Design review: a three-helix minibinder against a DksA/TraR C4-type zinc finger protein

The most distinctive residue of this site is a tryptophan in a loop close to the end of the target's chain, followed only by two arginines. A second tryptophan sits five residues earlier, at the end of a helix, and proline, methionine and glutamine lie between them. The target is the zinc finger DksA/TraR C4-type domain-containing protein from Candidatus Berkelbacteria, and the binder is a 67-residue minibinder with three helices.

Target sequence: MEQKDLAQLEKDIKTKLGQTEKLLDKVKKFPDYGISEDDNILEIEEYNESLGLQKNLLRGRKELKRALKAIKRNRYGTCESCKTSINPERLKIYPTATLCVKCKSAQAKRKPWLQMPWRR

Starting binder sequence: GPPPMSPEMMRMLARLERLLERDDMDRAFNQMARILKRLQEAAARGELSEADQEVMRFLQRVLEPLQ

In silico complex, binder last:
């Protein structure tokens, strides 16, 4: 990977980490829900959405920190499974990717592209 | 009826199909990303057909497990 591309990715990762930490601070201040069976259905749905957002933000923060650590250790962009270089275009889209596309698709054990809607 | 896909979009999808058939996952990923970016740009301009929307939703679903 070119040093220019790596420097840009590191900057983008740091920016995204800062944004993620700001959002986590706001979400962690979410008020308690009072729950009644009938009046709280929308409040329960909003609370569940908040928990989902918090979970996604926590996962994203962990992944961004892991990516920065990999950059510091000169391991960024190497597939953890097969040890080949990860496609730079993949890293531009998913900067926290730790597996190449081939290993990631094998991990997913699904091939949804077999059902392409435009073929019908 | 809904408007058909542009000839350019049809060619891009045909190339994606060939790459997937060869199991060329790096180039297939690049092609999926290129198609999605083009569709997202068209969506921002309000120019996305229903057929294009279906392709966009499909590609988003395919790319999610590859994150």
């Amino acid at each position: 990977m070119e040093q220019k591309d790596l420097a840009q990715l590191e900057k983008d990762i740091k920016t995204k980490l800062g944004q993620t930490e700001k959002l986590l601070d706001k979400v962690k201040k979410f008020p308690d829900y009072g729950i009644s069976e009938d009046d709280n259905i929308l409040e329960i749905e909003e609370y569940n959405e908040s928990l989902g957002l918090q979970k996604n933000l926590l996962r994203g923060r962990k992944e961004l920190k892991r990516a920065l650590k990999a950059i510091k250790r000169n391991r960024y962009g190497t597939c953890e499974s097969c040890k080949t270089s990860i496609n730079p275009e993949r890293l531009k889209i998913y900067p926290t990717a730790t597996l190449c596309v081939k290993c990631k698709s094998a991990q997913a054990k699904r091939k949804p592209w077999l059902q392409m809607p435009w073929r019908r | 009826g809904p408007p058909p896909m542009s000839p350019e979009m049809m060619r891009m999808l045909a190339r994606l199909e060939r790459l997937l058939e060869r199991d060329d996952m790096d180039r297939a990923f690049n092609q999926m990303a290129r198609i999605l970016k083009r569709l997202q740009e068209a969506a921002a301009r309000g120019e996305l057909s229903e057929a294009d929307q279906e392709v966009m939703r499909f590609l988003q679903r395919v790319l999610e497990p590859l994150q």

In this numbering the two target tryptophans are Trp118 and Trp113. Around them the site offers greasy surface (Ile93, Val101, Met116), prolines (Pro112, Pro117) and positive charge (Arg90, Lys102, Lys104, Arg119). Structures and binding effects here are all computed, not measured; they are plausible, but they remain predictions, and whether any of these designs really binds is unknown. The starting binder has no reliable computed placement on the target, so its contacts cannot be read. It serves as the first incumbent, and each variant below is compared with the incumbent of its moment.

1. The first variant changes phenylalanine 29 to valine, in the binder's helix 2. Once this substitution is considered, binding to the target is expected to decrease relative to the incumbent, so the starting design stays in place. Neither the phenylalanine nor the valine has a trustworthy set of contacts, because neither model settles on the target with confidence. The swap removes an aromatic ring and leaves a much smaller side chain, but the contacts do not explain the result.

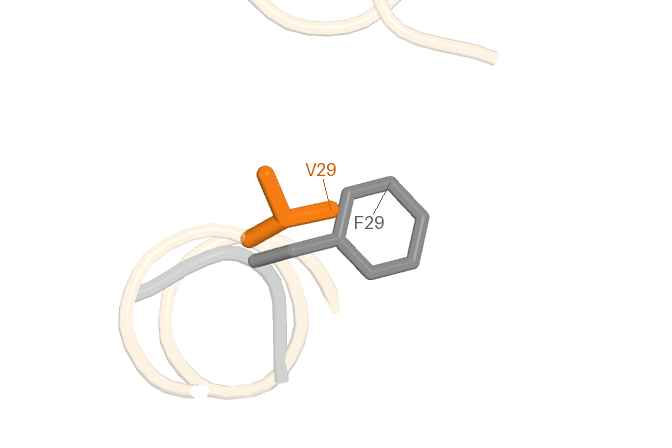
Phenylalanine 29 to valine, with the old side chain in gray and the new one in orange, the old binder being laid onto the new pose; no target residue, which would be blue, is close enough to be drawn. Here and below, any dashes link polar atoms that lie close in one sampled model; the text goes by what most predictions agree on, which may be fewer bonds.

2. The next variant changes valine 62 to serine, in helix 3. The substitution appears beneficial to binding, and by a large predicted margin; it is carried forward as the new incumbent. The valine has no readable contacts. The serine's side chain hydrogen-bonds to the backbone of the target's Trp113 and also rests against that residue. A likely reason is polarity: serine is small and can form such a bond, while valine's side chain cannot.

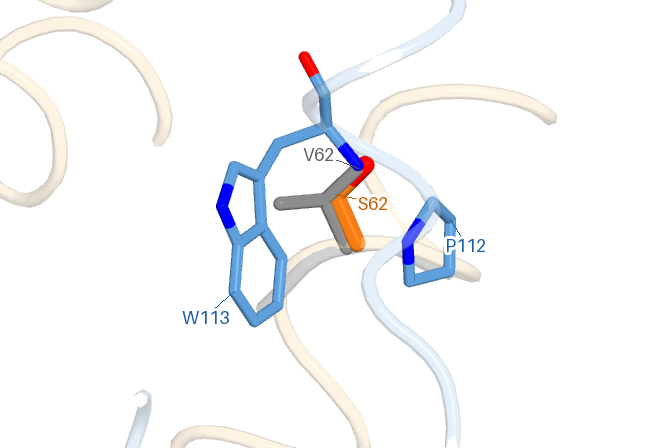
Valine 62 to serine, beside target residues Pro112 and Trp113.

3. This variant pairs aspartate 26 to tyrosine, in helix 2, with arginine 61 to glutamate, in helix 3. When it comes to these two together, predicted binding to the target gets much worse, and the incumbent stays. Before the change, Asp26 lies against the target's Val101 and Arg61 has only a marginal contact with Pro112. Afterward, neither position has a dependable contact. One substitution adds bulk and the other reverses a charge, and nothing here separates their effects.

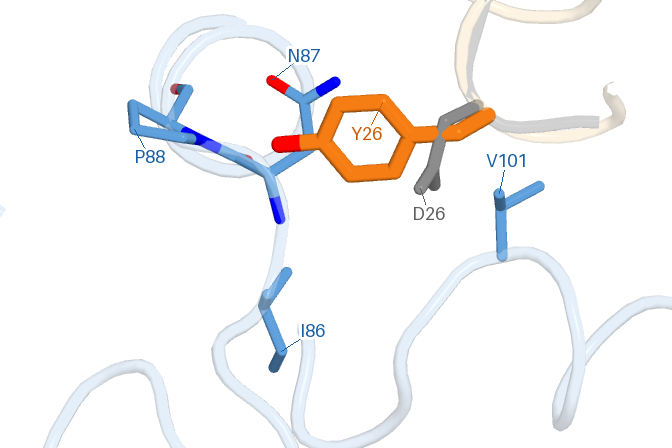
Aspartate 26 to tyrosine, with the variant laid onto the earlier pose, near target residues Ile86, Asn87, Pro88 and Val101.

4. Leucine 20 to isoleucine is a substitution in helix 1. The variant is built from the incumbent, and toward the target it is predicted to be neither stronger nor weaker, so the incumbent is kept. Leucine 20 sits against the target's Trp113 and Met116, and isoleucine touches the same two residues. The two side chains are equally greasy and equal in size, which probably accounts for the level result.

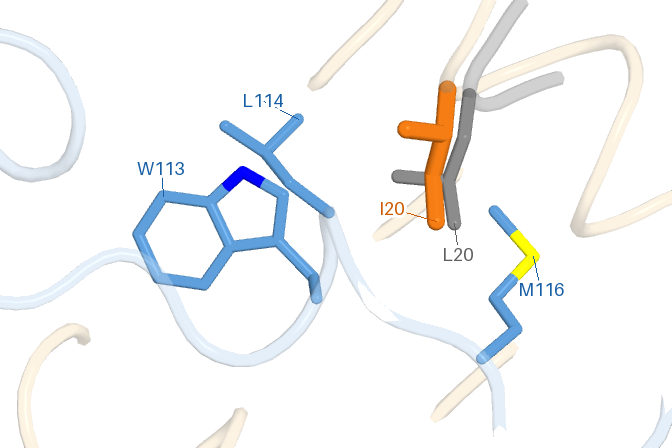
Leucine 20 to isoleucine, beside target residues Trp113, Leu114 and Met116.

5. Two helix 2 residues change here: phenylalanine 29 to isoleucine and methionine 32 to alanine. Following these substitutions, the complex with the target is predicted to be far less stable, and the incumbent stays. In the incumbent, Phe29 lies against the target's Arg90, Ile93, Tyr94 and Val101, while Met32 only grazes Trp113. The variant keeps no reliable contact at either position. Losing the aromatic ring among four target residues may matter, but the shortened Met32 could contribute too.

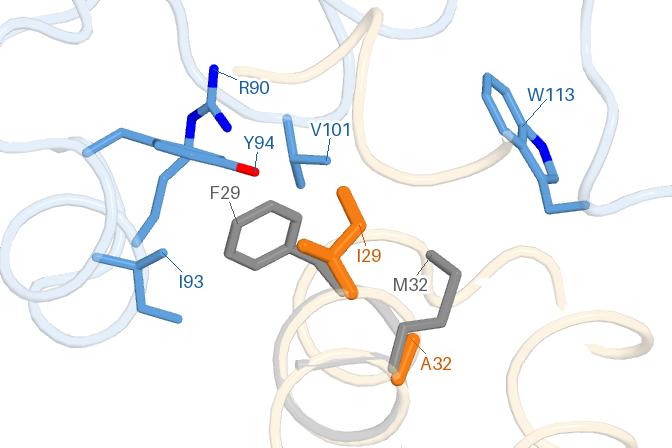
Phenylalanine 29 to isoleucine and methionine 32 to alanine, with the variant laid onto the earlier pose, near target residues Arg90, Ile93, Tyr94, Val101 and Trp113.

6. Leucine 66 to methionine falls near the end of helix 3. Judged against the incumbent, it confers greatly diminished predicted binding to the target, and it is not carried forward. Leu66 packs against the target's Val101, Lys104, Ser105 and Trp113, and its backbone hydrogen-bonds to Arg90. Methionine keeps that backbone bond and the Trp113 contact but loses the other three. Elsewhere, Met32 and Arg61 gain contacts with Trp113 and Pro112, and Phe58 loses Gln115. Methionine's longer, more flexible chain perhaps suits this spot less well.

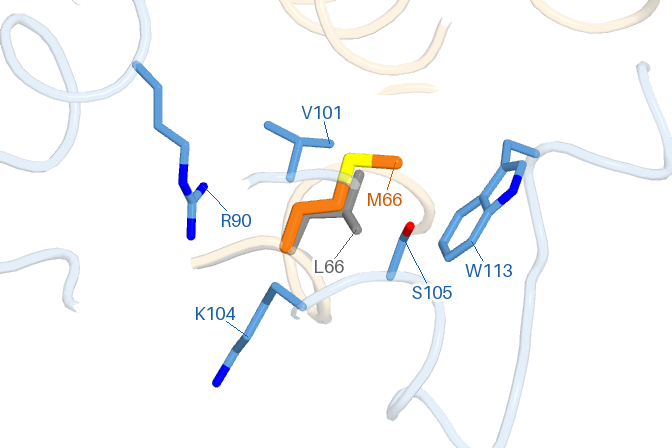
Leucine 66 to methionine, beside target residues Arg90, Val101, Lys104, Ser105 and Trp113.

7. Phenylalanine 58 to valine alters the middle of helix 3. Once this variant is considered, binding is expected to decrease relative to the incumbent, which therefore remains. Phe58 touches five target residues in a row, from Trp113 through Gln115, Met116 and Pro117 to Trp118, skipping only Leu114. Valine keeps Pro117 alone. The simplest inference is size: valine is too small to cover the surface that the phenylalanine ring reaches.

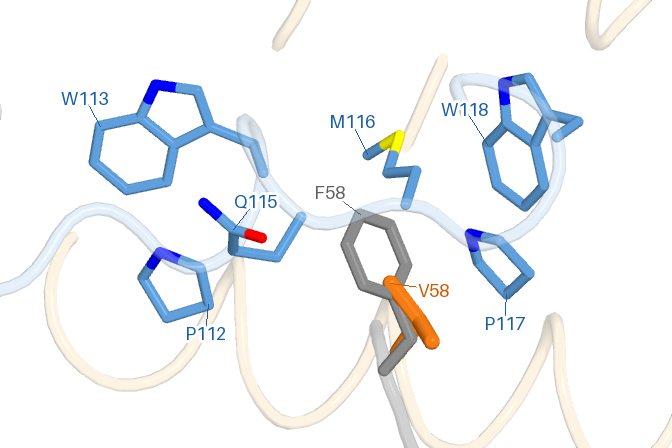
Phenylalanine 58 to valine, beside target residues Pro112, Trp113, Gln115, Met116, Pro117 and Trp118.

8. This variant combines glutamate 17 to alanine, in helix 1, with valine 55 to isoleucine, in helix 3. Together the substitutions appear beneficial to binding in the predictions, and both are carried into a new incumbent. Glu17 contacts the target's Met116, Trp118 and Arg119 and hydrogen-bonds to Trp118; alanine keeps the three contacts but not the bond. Residue 55 rests on Trp118 before and after. The backbone of Leu13 gains a hydrogen bond to Trp118. Isoleucine offers Trp118 slightly more greasy surface than valine, but the gain cannot be assigned to either substitution.

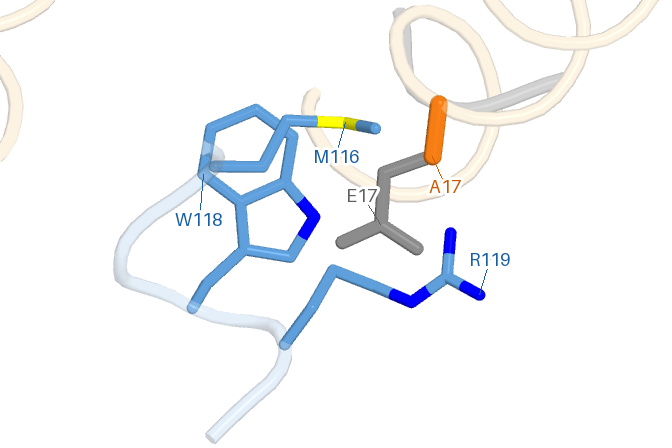
Glutamate 17 to alanine, beside target residues Met116, Trp118 and Arg119.

9. Alanine 17 to leucine revisits the same position in helix 1. When it comes to this substitution, predicted binding to the target gets much worse, and the incumbent holds. Alanine 17 touches the target's Met116, Trp118 and Arg119. Leucine keeps the first and last but loses Trp118, and the Leu13 backbone loses its hydrogen bond to that same tryptophan. Leucine's extra bulk probably crowds this part of the interface.

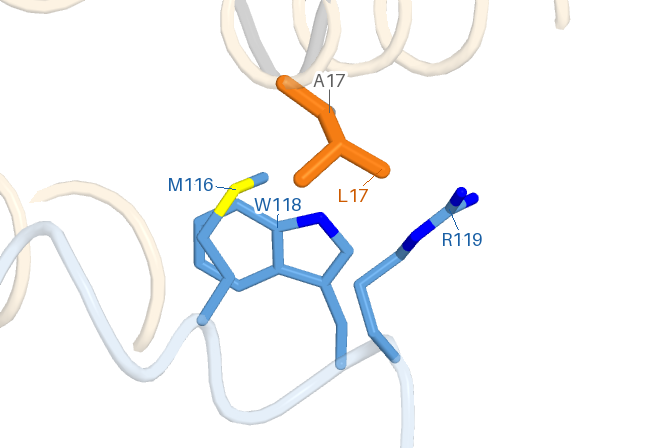
Alanine 17 to leucine, beside target residues Met116, Trp118 and Arg119.

10. Phenylalanine 29 to leucine, in helix 2, comes together with serine 62 to asparagine, in helix 3. The variant is built from the incumbent, and toward the target it is predicted to be much the weaker binder, so neither substitution is kept. Phe29 loses its contacts with the target's Arg90, Ile93, Tyr94 and Val101, and residue 62 loses both its packing on Trp113 and its bond to that residue's backbone. Asparagine is polar like serine but larger, so polarity alone may not be enough at 62. The pairing leaves that open.

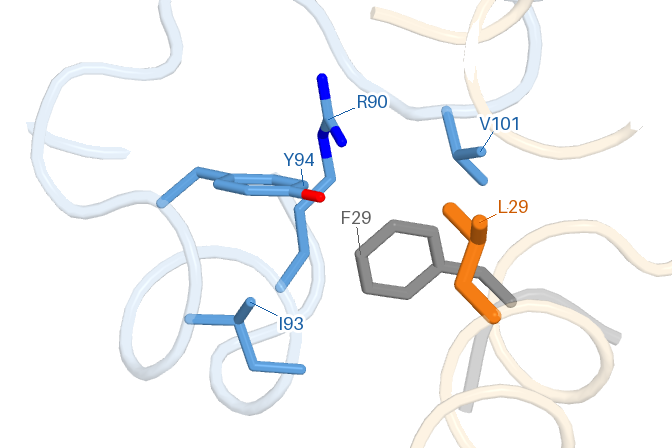
Phenylalanine 29 to leucine, with the variant laid onto the earlier pose, near target residues Arg90, Ile93, Tyr94 and Val101.

11. Methionine 32 to glutamate is a single substitution in helix 2. Following it, the complex with the target is predicted to be far less stable, and the incumbent stays. Met32 has just a slight contact with the target's Trp113, and glutamate has none that can be trusted. Placing a negative charge where a greasy side chain borders a tryptophan is a plausible cause, though so small a contact does not by itself explain so large a loss.

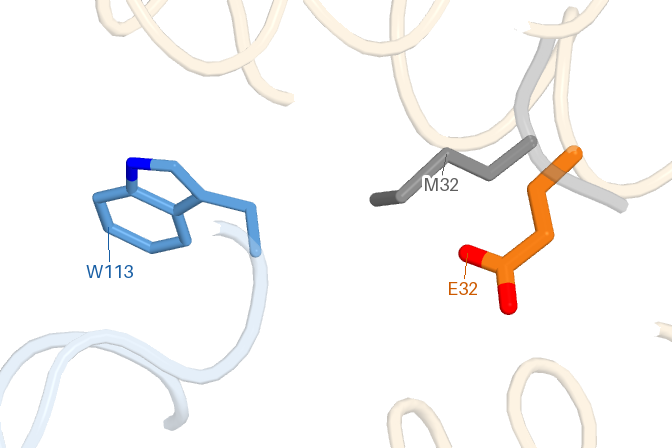
Methionine 32 to glutamate, near target residue Trp113.

12. Two helix 3 residues change in this variant: glutamate 54 to asparagine and phenylalanine 58 to isoleucine. Judged against the incumbent, the pair confers greatly diminished predicted binding to the target and is set aside. Glu54 rests on the target's Pro117, and Phe58 spans Trp113, Gln115, Met116, Pro117 and Trp118; the variant has no dependable contacts at either place. Isoleucine, like the valine tried earlier at 58, lacks an aromatic ring, which fits the loss, but the part played by asparagine 54 is unknown.

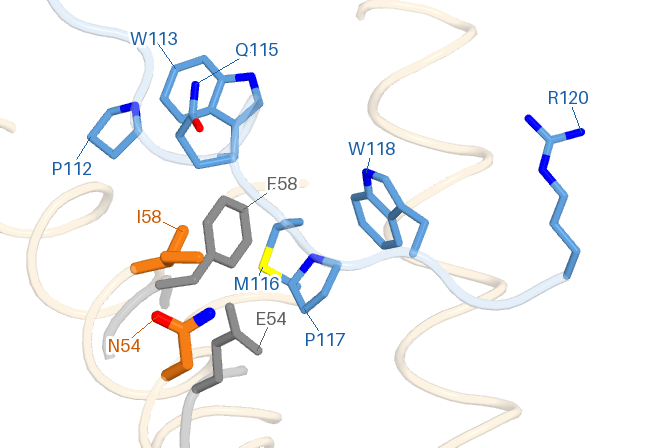
Phenylalanine 58 to isoleucine and glutamate 54 to asparagine, near target residues Pro112, Trp113, Gln115, Met116, Pro117, Trp118 and Arg120.

13. Leucine 13 to isoleucine, in helix 1, is joined with glutamate 54 to aspartate, in helix 3. Once this variant is considered, binding is expected to decrease sharply relative to the incumbent, which is retained. Leu13 packs on the target's Trp118 and hydrogen-bonds to it through its backbone, while Glu54 touches Pro117. None of this survives with confidence. Aspartate keeps glutamate's charge but is shorter, so reach may matter at 54; the two effects remain tangled.

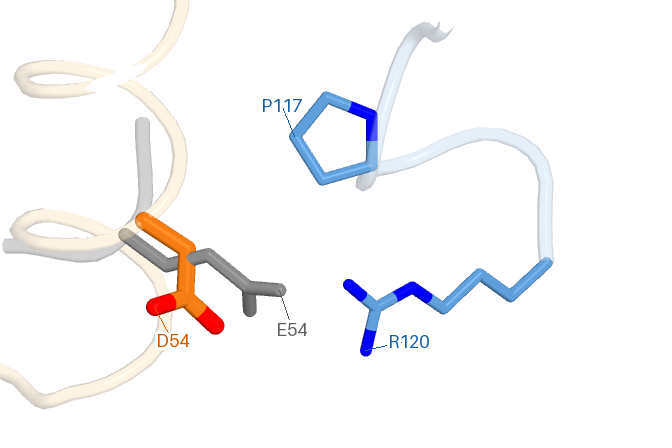
Glutamate 54 to aspartate, with the variant laid onto the earlier pose, near target residues Pro117 and Arg120.

14. Leucine 13 to valine, in helix 1, is paired with phenylalanine 29 to leucine, in helix 2. The combination appears strongly detrimental to binding in the predictions, and the incumbent stays. Leu13 gives up its packing on the target's Trp118 and its backbone bond there, and Phe29 gives up Arg90, Ile93, Tyr94 and Val101. Both new side chains are smaller than the ones they replace, which probably leaves less surface buried, but the share of each is unresolved.

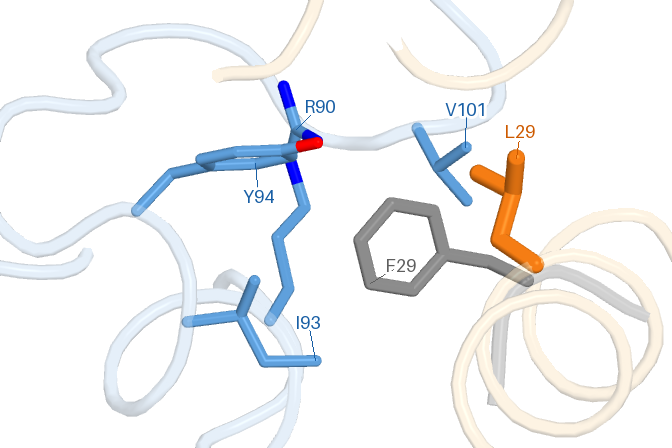
Phenylalanine 29 to leucine, with the variant laid onto the earlier pose, near target residues Arg90, Ile93, Tyr94 and Val101.

15. Phenylalanine 58 to tryptophan returns to the middle of helix 3. When it comes to this substitution, predicted binding to the target gets better, and the variant becomes the incumbent. Tryptophan keeps every contact of the phenylalanine, with Trp113, Gln115, Met116, Pro117 and Trp118, and its side chain adds hydrogen bonds to the backbone of Pro112 and Gln115. The likely reason is that tryptophan is aromatic and large, yet can also hydrogen-bond, which phenylalanine's ring does not do in this way.

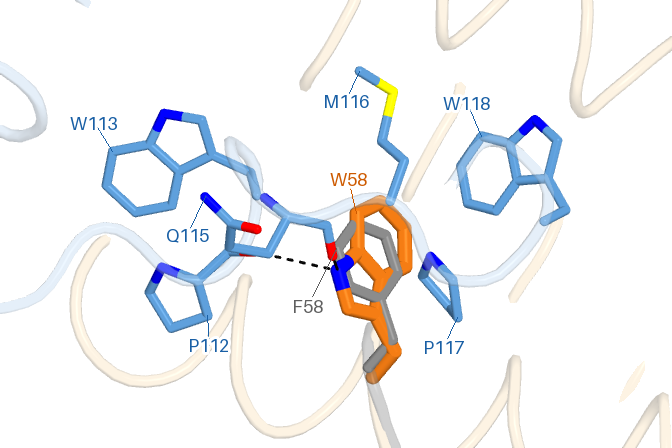
Phenylalanine 58 to tryptophan, beside target residues Pro112, Trp113, Gln115, Met116, Pro117 and Trp118.

16. Alanine 51 to leucine lies early in helix 3. The variant is built from the incumbent, and toward the target it is predicted to be the weaker binder, so it is not adopted. Neither side chain has a lasting contact with the target. Elsewhere, Ala17 gains Met116, and Trp58 and Arg61 gain Pro112, while the Leu13 backbone loses its bond to Trp118 and Asn30 loses its bond to Asn87. The bulkier leucine may act indirectly, by shifting the binder slightly, but the contacts do not settle it.

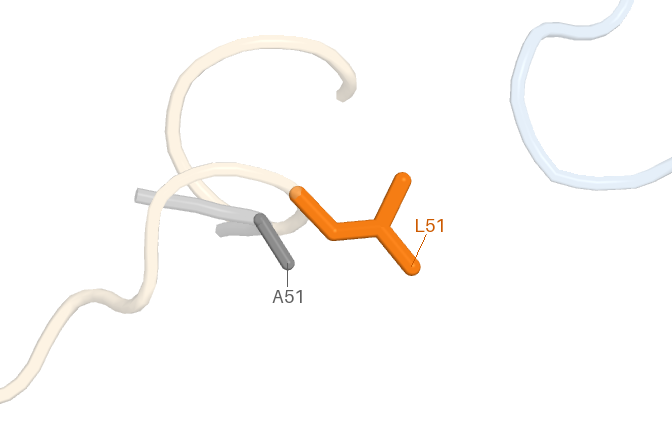
Alanine 51 to leucine, with no target residue close enough to be drawn.

The best design overall is therefore the incumbent from variant 15. It carries valine 62 to serine, glutamate 17 to alanine, valine 55 to isoleucine and phenylalanine 58 to tryptophan, and it is predicted to bind far better than the starting design.

Final binder sequence: GPPPMSPEMMRMLARLARLLERDDMDRAFNQMARILKRLQEAAARGELSEADQEIMRWLQRSLEPLQ

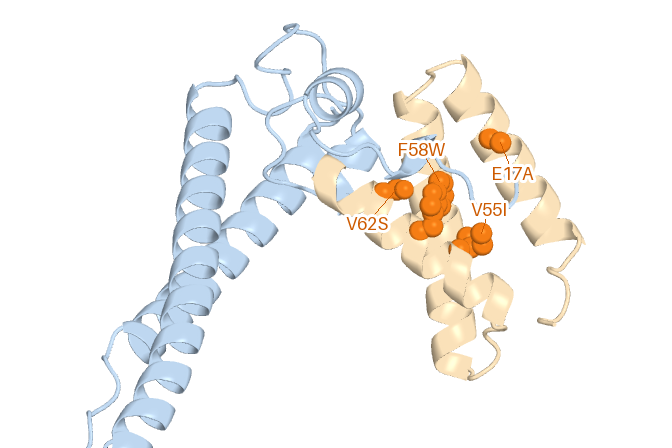
The whole final complex, with the target in pale blue, the binder in pale orange and the side chains that differ from the start as orange spheres.

What this target wants from a binder, as far as the predictions favor anything, is a close fit around its two tryptophans. Position 58 of the binder carries the center of the interface and calls for a large aromatic: tryptophan is favored over phenylalanine, and phenylalanine over valine. Position 62, beside Trp113, favors a small polar serine over valine; asparagine fares badly there, but only alongside a change at 29.

Around Trp118, small and greasy side chains seem to suit. Position 17 favors alanine over leucine, while the gain on replacing glutamate is shared with isoleucine 55. Leucine 13 is best left alone, although both of its replacements are tested only in pairs. The same caution covers glutamate 54, beside Pro117.

On the side of Arg90, Tyr94 and Val101, phenylalanine 29 is worth keeping: valine, isoleucine and leucine all accompany losses, though only valine is tried alone, and without readable contacts. Leucine 66 is favored over methionine. Position 20 accepts leucine or isoleucine equally.

The final model also shows salt bridges from the binder's Glu21 to Arg119 and from Asp23 to Lys102. They suit a positively charged target, but no variant tests them. The clearest things to avoid are a negative charge at position 32, added bulk at 17, and a small aliphatic side chain at 58. Extra bulk at 51 is also disfavored, a reminder that a residue without target contacts can still matter.